The target was the GAF domain of the uncharacterized protein Mb1389c from Mycobacterium bovis.

Target sequence: TSAEVSQRVLAYLVEQLGVDVSFLRHNDRDRRATRLVAEWPPRLNIPDPDPLRLIYFADADPVFALCEHAKEPLVFRPEPATEDYQRLIEEARGVPVTSAAAVPLVSGEITTGLLGFIKFGDRKWHEAELNALMTIATLFAQVQ

Starting minibinder: SKELQERRLALFLEFMGELFKAARQLIIQIQKLKAGFGFSPIIKDKDIAKEPNPLVYLGKKEAIKQKYKQKFADLKNEYEKQLKALRQ

Predicted starting complex, target first:
Amino acid sequence: TSAEVSQRVLAYLVEQLGVDVSFLRHNDRDRRATRLVAEWPPRLNIPDPDPLRLIYFADADPVFALCEHAKEPLVFRPEPATEDYQRLIEEARGVPVTSAAAVPLVSGEITTGLLGFIKFGDRKWHEAELNALMTIATLFAQVQ
Amino acid sequence: SKELQERRLALFLEFMGELFKAARQLIIQIQKLKAGFGFSPIIKDKDIAKEPNPLVYLGKKEAIKQKYKQKFADLKNEYEKQLKALRQ
Repeated sequence: TSAEVSQRVLAYLVEQLGVDVSFLRHNDRDRRATRLVAEWPPRLNIPDPDPLRLIYFADADPVFALCEHAKEPLVFRPEPATEDYQRLIEEARGVPVTSAAAVPLVSGEITTGLLGFIKFGDRKWHEAELNALMTIATLFAQVQ
Repeated sequence: SKELQERRLALFLEFMGELFKAARQLIIQIQKLKAGFGFSPIIKDKDIAKEPNPLVYLGKKEAIKQKYKQKFADLKNEYEKQLKALRQ
């Protein structure tokens, strides 16, 4: 299925990038929200309600708010400005302090989603890696 | 069919692998270029302007980046051709 294919692609990306978590989100433009479609690896303890399942951009921390209309990758490294996002990740995955990359899914002029990556600790994200991920994101959205 | 879906996924995974291989080579080529000019591996372009011969380095860096930009496009085109052929 589409979710199973997405999980297999995300697992490959975790391996190739040497990161700890990858995830895929699709935006709901009418609700101004972003829905978690797939993640790898699976979370061990998912709260009910799941705080990551649907995030409204108006209520999101700055990281997700910046992603709503992003057309280029965004990189976030450990700093206080991402405290709310880091707290959500700590609650959902039980680990502190992360660095992250957010690669937008873009169709025409519209940001339709997000391909996200999390590394526990600090990680440098090379422009070459981000460019490769943008290419992958373009084709991934089309293949879905 | 299930077999067709698996073949499509295999093509996509192979494409991603080739793309990351090319990305790693680009990183290595830029690092070698910096080393050949005696630059720190972490030097930024804004700091290059203060060094001797900055235009030669920046020109060579841009040439390398354009080579790999074309390589990425070629890999994408090959993947798309293979995917189209698979759907016959």

All structures and binding changes below were computed by a predictive model rather than measured.

## Trial 1: positions 9 and 80

The binder edits were leucine 9 to lysine in helix 1 and glutamate 80 to aspartate in helix 3. Leu9 had rested against target Arg8, while Glu80 had grazed target Leu139 and Gln142. Predicted affinity decreased sharply, and the starting design remained the parent. The variant could not be placed reliably on the target. Repulsion between lysine and target Arg8 was plausible, though neither edit was tested alone.

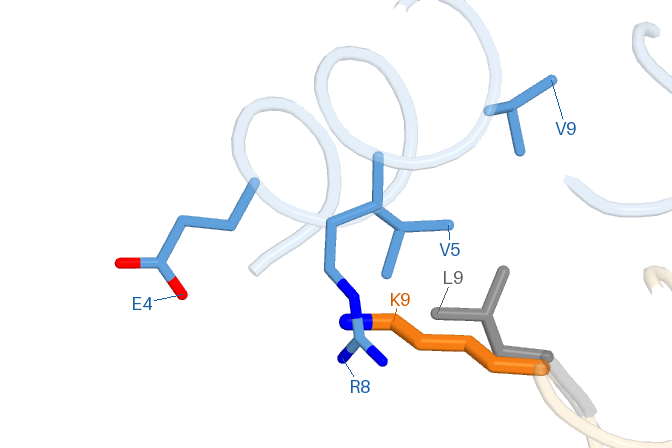
Leucine 9 (gray) to lysine (orange), overlaid on the parent's pose, with target Glu4, Val5, Arg8 and Val9 in blue. Dashes in these pictures mark polar contacts in a single prediction; the description keeps to bonds found in a majority of the models.

## Trial 2: positions 19 and 24

In helix 1, leucine 19 to valine came with arginine 24 to alanine. Leu19 had touched target Ala132, Thr135 and Ile136, and Arg24 had hydrogen-bonded to target Gln16. The variant badly underperformed the parent in silico. Val19 no longer reached target Thr135, and Ala24 made no lasting contact, so the cost could have come from thinner packing, the missing hydrogen bond or both.

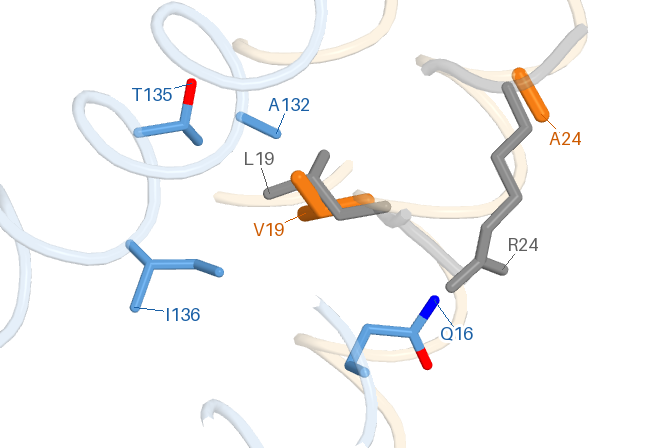
Leucine 19 to valine and arginine 24 to alanine, with target Gln16, Ala132, Thr135 and Ile136.

## Trial 3: positions 16 and 27

Next came methionine 16 to tryptophan and isoleucine 27 to threonine, both in helix 1. Met16 had nestled among target Val9, Tyr12, Leu13 and Ile136, with Ile27 against target His126 and Ala128. A large decrease in predicted affinity followed. No dependable binding arrangement emerged, but tryptophan may have been too bulky, or threonine too small and polar.

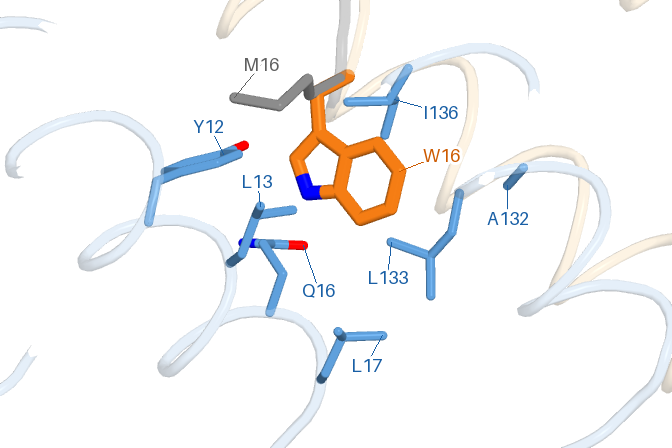
Methionine 16 to tryptophan, overlaid on the parent's pose near target Tyr12, Leu13 and Ile136.

## Trial 4: position 16

Methionine 16 to serine, made alone, put a small polar side chain where Met16 had met that hydrophobic patch. Predicted affinity was essentially unchanged, and the parent was kept. Ser16 still touched target Tyr12 and Ile136, but not Val9 or Leu13. Methionine's broader packing therefore seemed dispensable.

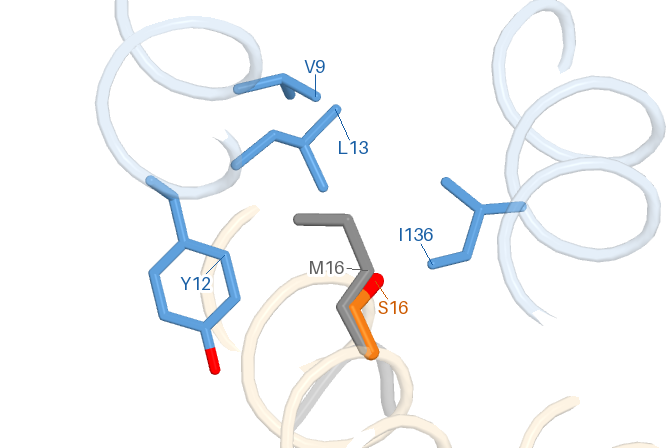
Methionine 16 to serine, with target Val9, Tyr12, Leu13 and Ile136.

## Trial 5: positions 12 and 76

This trial combined phenylalanine 12 to threonine in helix 1 with lysine 76 to histidine in helix 3. Phe12 had lain against target Val9, Ile136, Leu139 and Phe140, and Lys76 against target Leu139. The pair underperformed in silico. Thr12 only brushed target Leu139, while His76 met target Thr135 instead. Leaving the hydrophobic cluster poorly covered was the likelier cause.

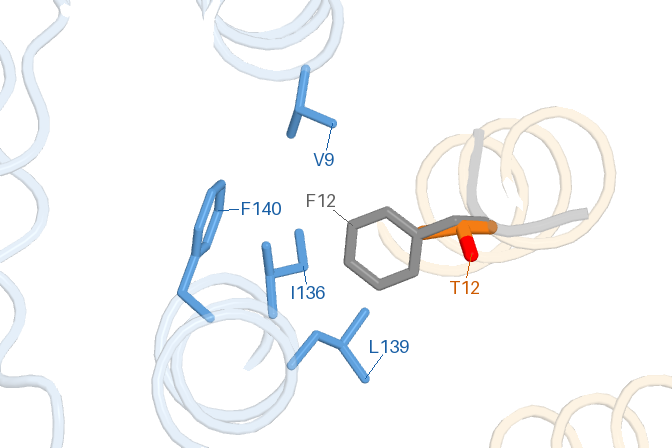
Phenylalanine 12 to threonine, with target Val9, Ile136, Leu139 and Phe140.

## Trial 6: position 79

The sole edit was tyrosine 79 to phenylalanine, at a helix 3 site touching target Leu139. Predicted affinity increased, and the variant became the parent. Phe79 kept that contact, while binder Phe20 gained target Tyr12 and binder Phe12 lost target Phe140. Only a hydroxyl had been removed, suggesting that a plain ring better suited this nonpolar surface.

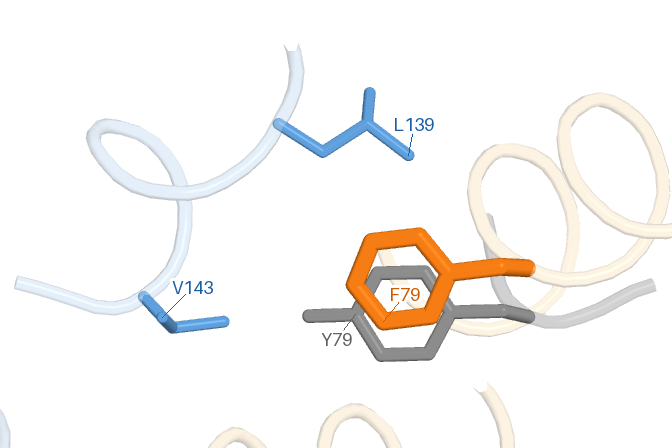
Tyrosine 79 to phenylalanine, with target Leu139 and Val143.

## Trial 7: positions 20 and 54

Phenylalanine 20 to leucine in helix 1 accompanied proline 54 to glycine in helix 3. Phe20 had spanned target Tyr12, Leu13, Gln16, Leu17, Ala132, Leu133 and Ile136, whereas Pro54 had no consistent target partner. The variant outperformed the parent in silico, and both edits were carried forward. Leu20 touched only target Gln16 and Ile136, and Gly54 stayed off the interface. The contacts did not explain the gain; leucine may have fitted more easily, or losing proline may have relaxed helix 3.

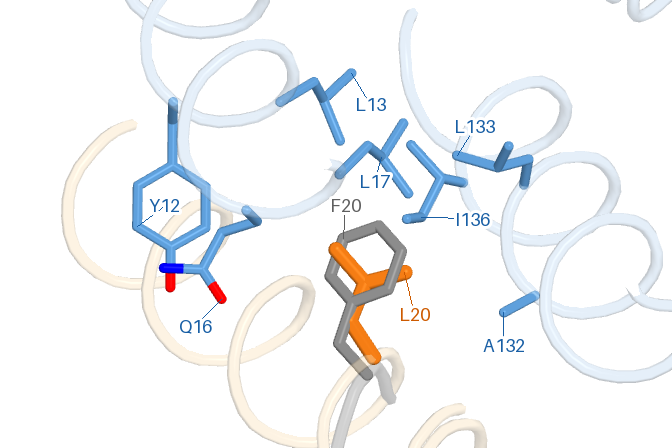
Phenylalanine 20 to leucine, with target residues including Gln16, Leu133 and Ile136.

## Trial 8: positions 12 and 26

The helix 1 edits were phenylalanine 12 to glutamate and leucine 26 to isoleucine. In this parent, Phe12 contacted target Val9, Ile136, Leu139, Phe140 and Val143, and Leu26 met target Ala128. Predicted affinity decreased steeply. Neither new residue held a contact, and the binder shifted on the target. The cost of burying a charge among hydrophobic residues probably dominated.

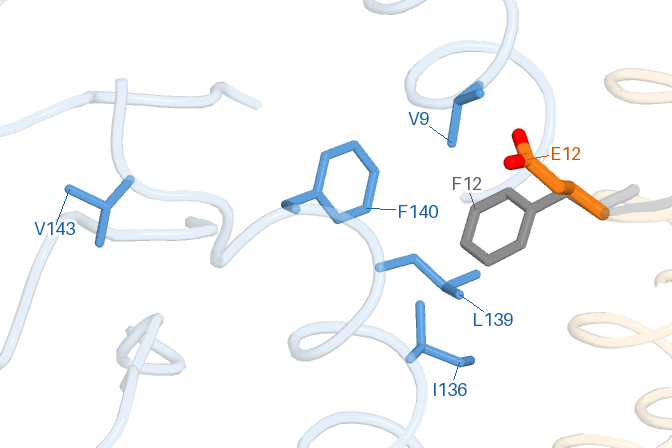
Phenylalanine 12 to glutamate, with target Val9, Ile136, Leu139, Phe140 and Val143.

## Trial 9: positions 9 and 26

Leucine 9 to arginine was paired with leucine 26 to tyrosine. The leucines had touched target Arg8 and Ala128, respectively. In silico, the variant underperformed by a wide margin. Arg9 lay against target Val5 instead, while Tyr26 retained target Ala128. As with lysine earlier, positive charge near target Arg8 was a reasonable suspect, although tyrosine's bulk could also have mattered.

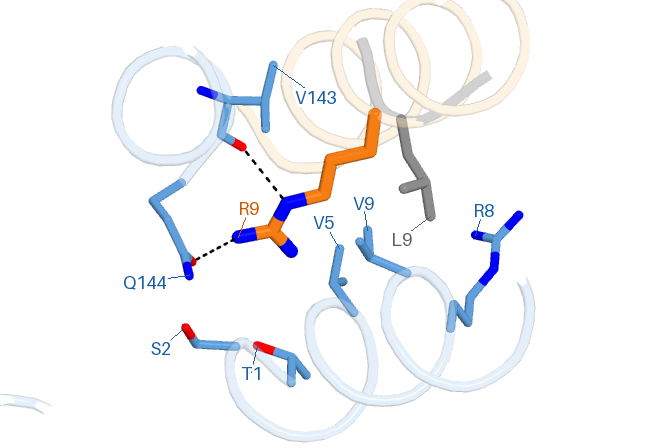
Leucine 9 to arginine, with target residues including Val5, Arg8 and Val9.

## Trial 10: positions 5 and 19

Glutamine 5 to lysine, early in helix 1, came with leucine 19 to isoleucine. Gln5 had touched target Val5 and hydrogen-bonded to the backbone of target Val143; Leu19 had covered target Ala132, Thr135 and Ile136. Predicted affinity decreased. Lys5 found no stable partner, and Ile19, like valine before it, missed target Thr135. Either loss might have been responsible, and beta-branched residues also tend to suit helices less well than leucine.

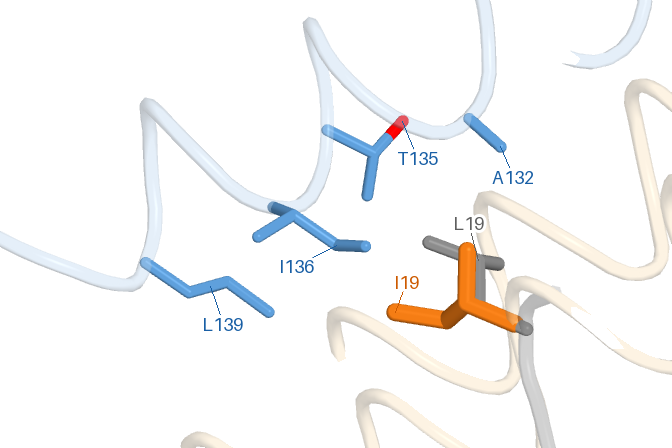
Leucine 19 to isoleucine, with target Ala132, Thr135, Ile136 and Leu139.

## Trial 11: positions 15 and 19

Here helix 1 received phenylalanine 15 to valine and leucine 19 to phenylalanine. Phe15 had leaned on target Leu139, beside Leu19 on target Ala132, Thr135 and Ile136. This combination underperformed in silico. Val15 fell out of contact, and Phe19 traded target Ala132 for Leu139. The larger ring apparently either fitted less well or failed to compensate for the one removed.

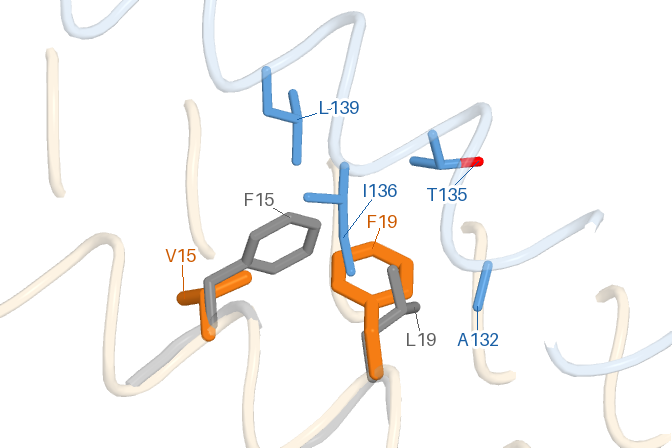
Leucine 19 to phenylalanine and phenylalanine 15 to valine, with target Ala132, Thr135, Ile136 and Leu139.

## Trial 12: positions 5 and 13

Glutamine 5 to asparagine joined leucine 13 to tyrosine in helix 1. Gln5 had bridged target Val5 and Val143, and binder Leu13 had touched target Tyr12. The decrease in predicted affinity was large. Asn5 lost its contacts, Tyr13 stayed on target Tyr12 and added a backbone hydrogen bond, and the whole binder moved. Asparagine may have been too short, or the tyrosine hydroxyl hard to accommodate.

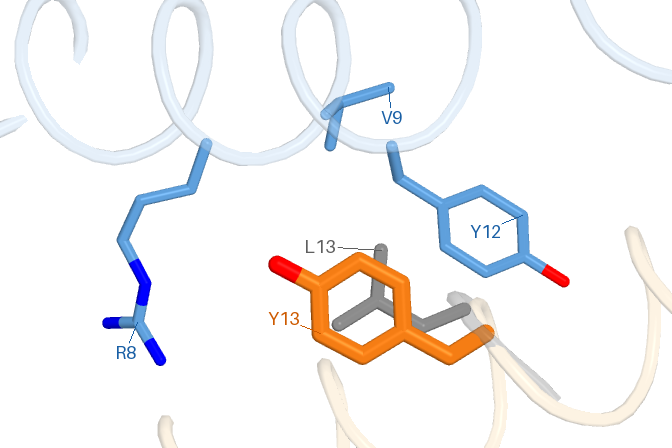
Leucine 13 to tyrosine, with target Arg8, Val9 and Tyr12.

## Trial 13: positions 9 and 13

Leucine 9 to histidine and leucine 13 to phenylalanine replaced side chains touching target Arg8 and Tyr12, respectively. The variant roughly matched the parent in silico and was not kept. His9 met target Val5, and Phe13 spread over target Arg8, Val9 and Tyr12, but binder Glu6 lost its salt bridge to target Arg8. Gains and losses may have cancelled out.

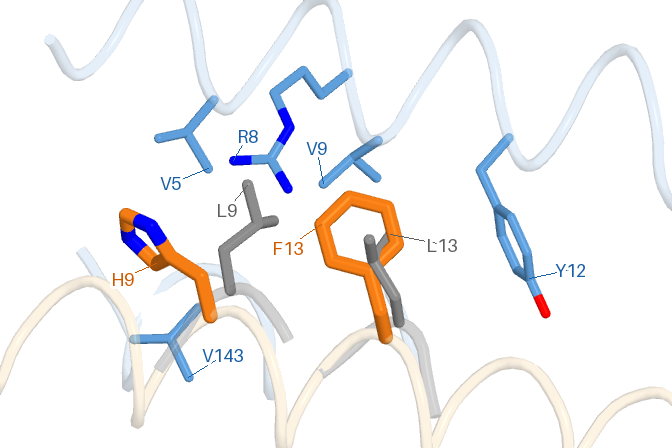
Leucine 13 to phenylalanine and leucine 9 to histidine, near target Val5, Arg8, Val9 and Tyr12.

## Trial 14: positions 8 and 12

The binder's helix 1 took arginine 8 to isoleucine and phenylalanine 12 to leucine. The arginine had hydrogen-bonded to the backbone of target Gln142, and Phe12 had occupied the cluster around target Leu139 and Phe140. Predicted affinity increased, making this the new parent. Ile8 settled against target Val143, Leu12 touched target Leu139, Phe140 and Val143, and binder Glu80 gained a hydrogen bond to target Gln142. The aliphatic pair plausibly fitted this end of the target helix better, though neither edit could be credited alone.

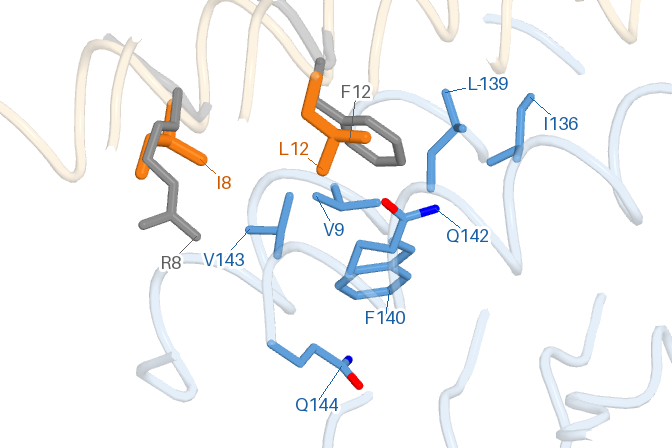
Phenylalanine 12 to leucine and arginine 8 to isoleucine, near target Leu139, Phe140, Gln142 and Val143.

## Trial 15: positions 13 and 80

Leucine 13 to phenylalanine returned alongside glutamate 80 to lysine. Binder Leu13 had touched target Tyr12, and Glu80 had hydrogen-bonded to target Gln142. Predicted affinity held about level, so the parent stayed. Phe13 again reached target Arg8, Val9 and Tyr12, while Lys80 touched target Gln142 without the hydrogen bond. Either both edits were tolerated or their effects offset each other.

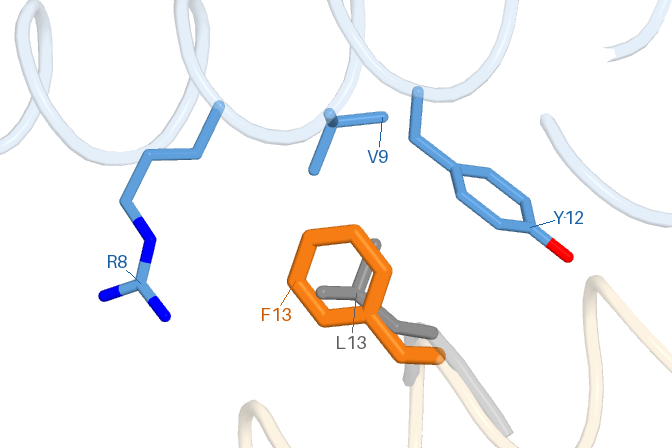
Leucine 13 to phenylalanine, with target Arg8, Val9 and Tyr12.

## Trial 16: positions 12 and 76

Leucine 12 to proline was combined with lysine 76 to arginine. Leu12 had contacted target Leu139, Phe140 and Val143, and Lys76 target Thr135 and Leu139. The variant underperformed in silico. Pro12 retained only target Val143, whereas Arg76 preserved lysine's contacts. That pointed toward proline, which offers less packing surface and disrupts helical hydrogen bonding.

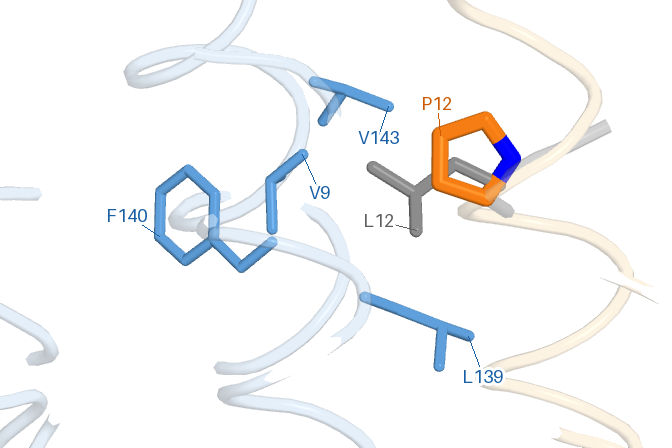
Leucine 12 to proline, with target Val9, Leu139, Phe140 and Val143.

## What the predictions favored

The best design came from trial 14 and far outperformed the start in silico. It carried arginine 8 to isoleucine, phenylalanine 12 to leucine, phenylalanine 20 to leucine, proline 54 to glycine and tyrosine 79 to phenylalanine.

Final sequence: SKELQERILALLLEFMGELLKAARQLIIQIQKLKAGFGFSPIIKDKDIAKEPNGLVYLGKKEAIKQKYKQKFADLKNEFEKQLKALRQ

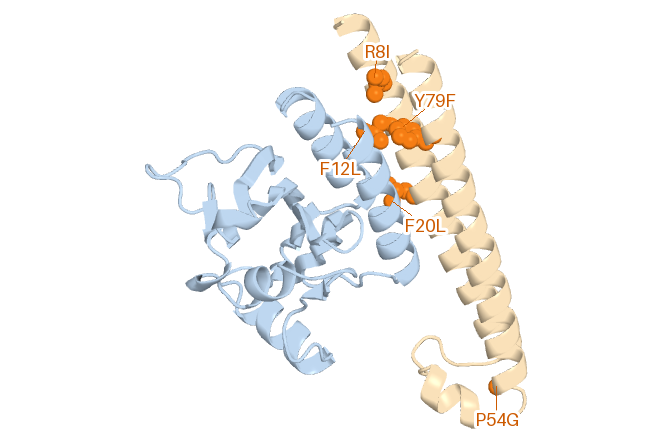
The final complex, with the target pale blue, the binder pale orange and side chains differing from the start as orange spheres.

The predictions favored a helix 1 face of medium-sized nonpolar side chains: Ile8 and Leu12 at the patch formed by target Leu139, Phe140 and Val143, and Leu19 and Leu20 around target Ile136. Helix 3 supported this with Phe79 against target Leu139, the only gain traced to a single edit. At the edges, binder Glu6 and Lys65 formed salt bridges with target Arg8 and Glu127, though neither was varied. Broader contact was not automatically better, since serine at binder position 16 and phenylalanine at 13 both appeared in variants that matched their parents.

With the caution that these edits came in pairs, the predictions disfavored polar residues or proline at binder position 12, positive charge at 9, beta-branched or aromatic residues at 19, tryptophan at 16 and tyrosine at 13. They also favored leaving binder Gln5, Phe15, Arg24, Leu26, Ile27 and Lys76 in place.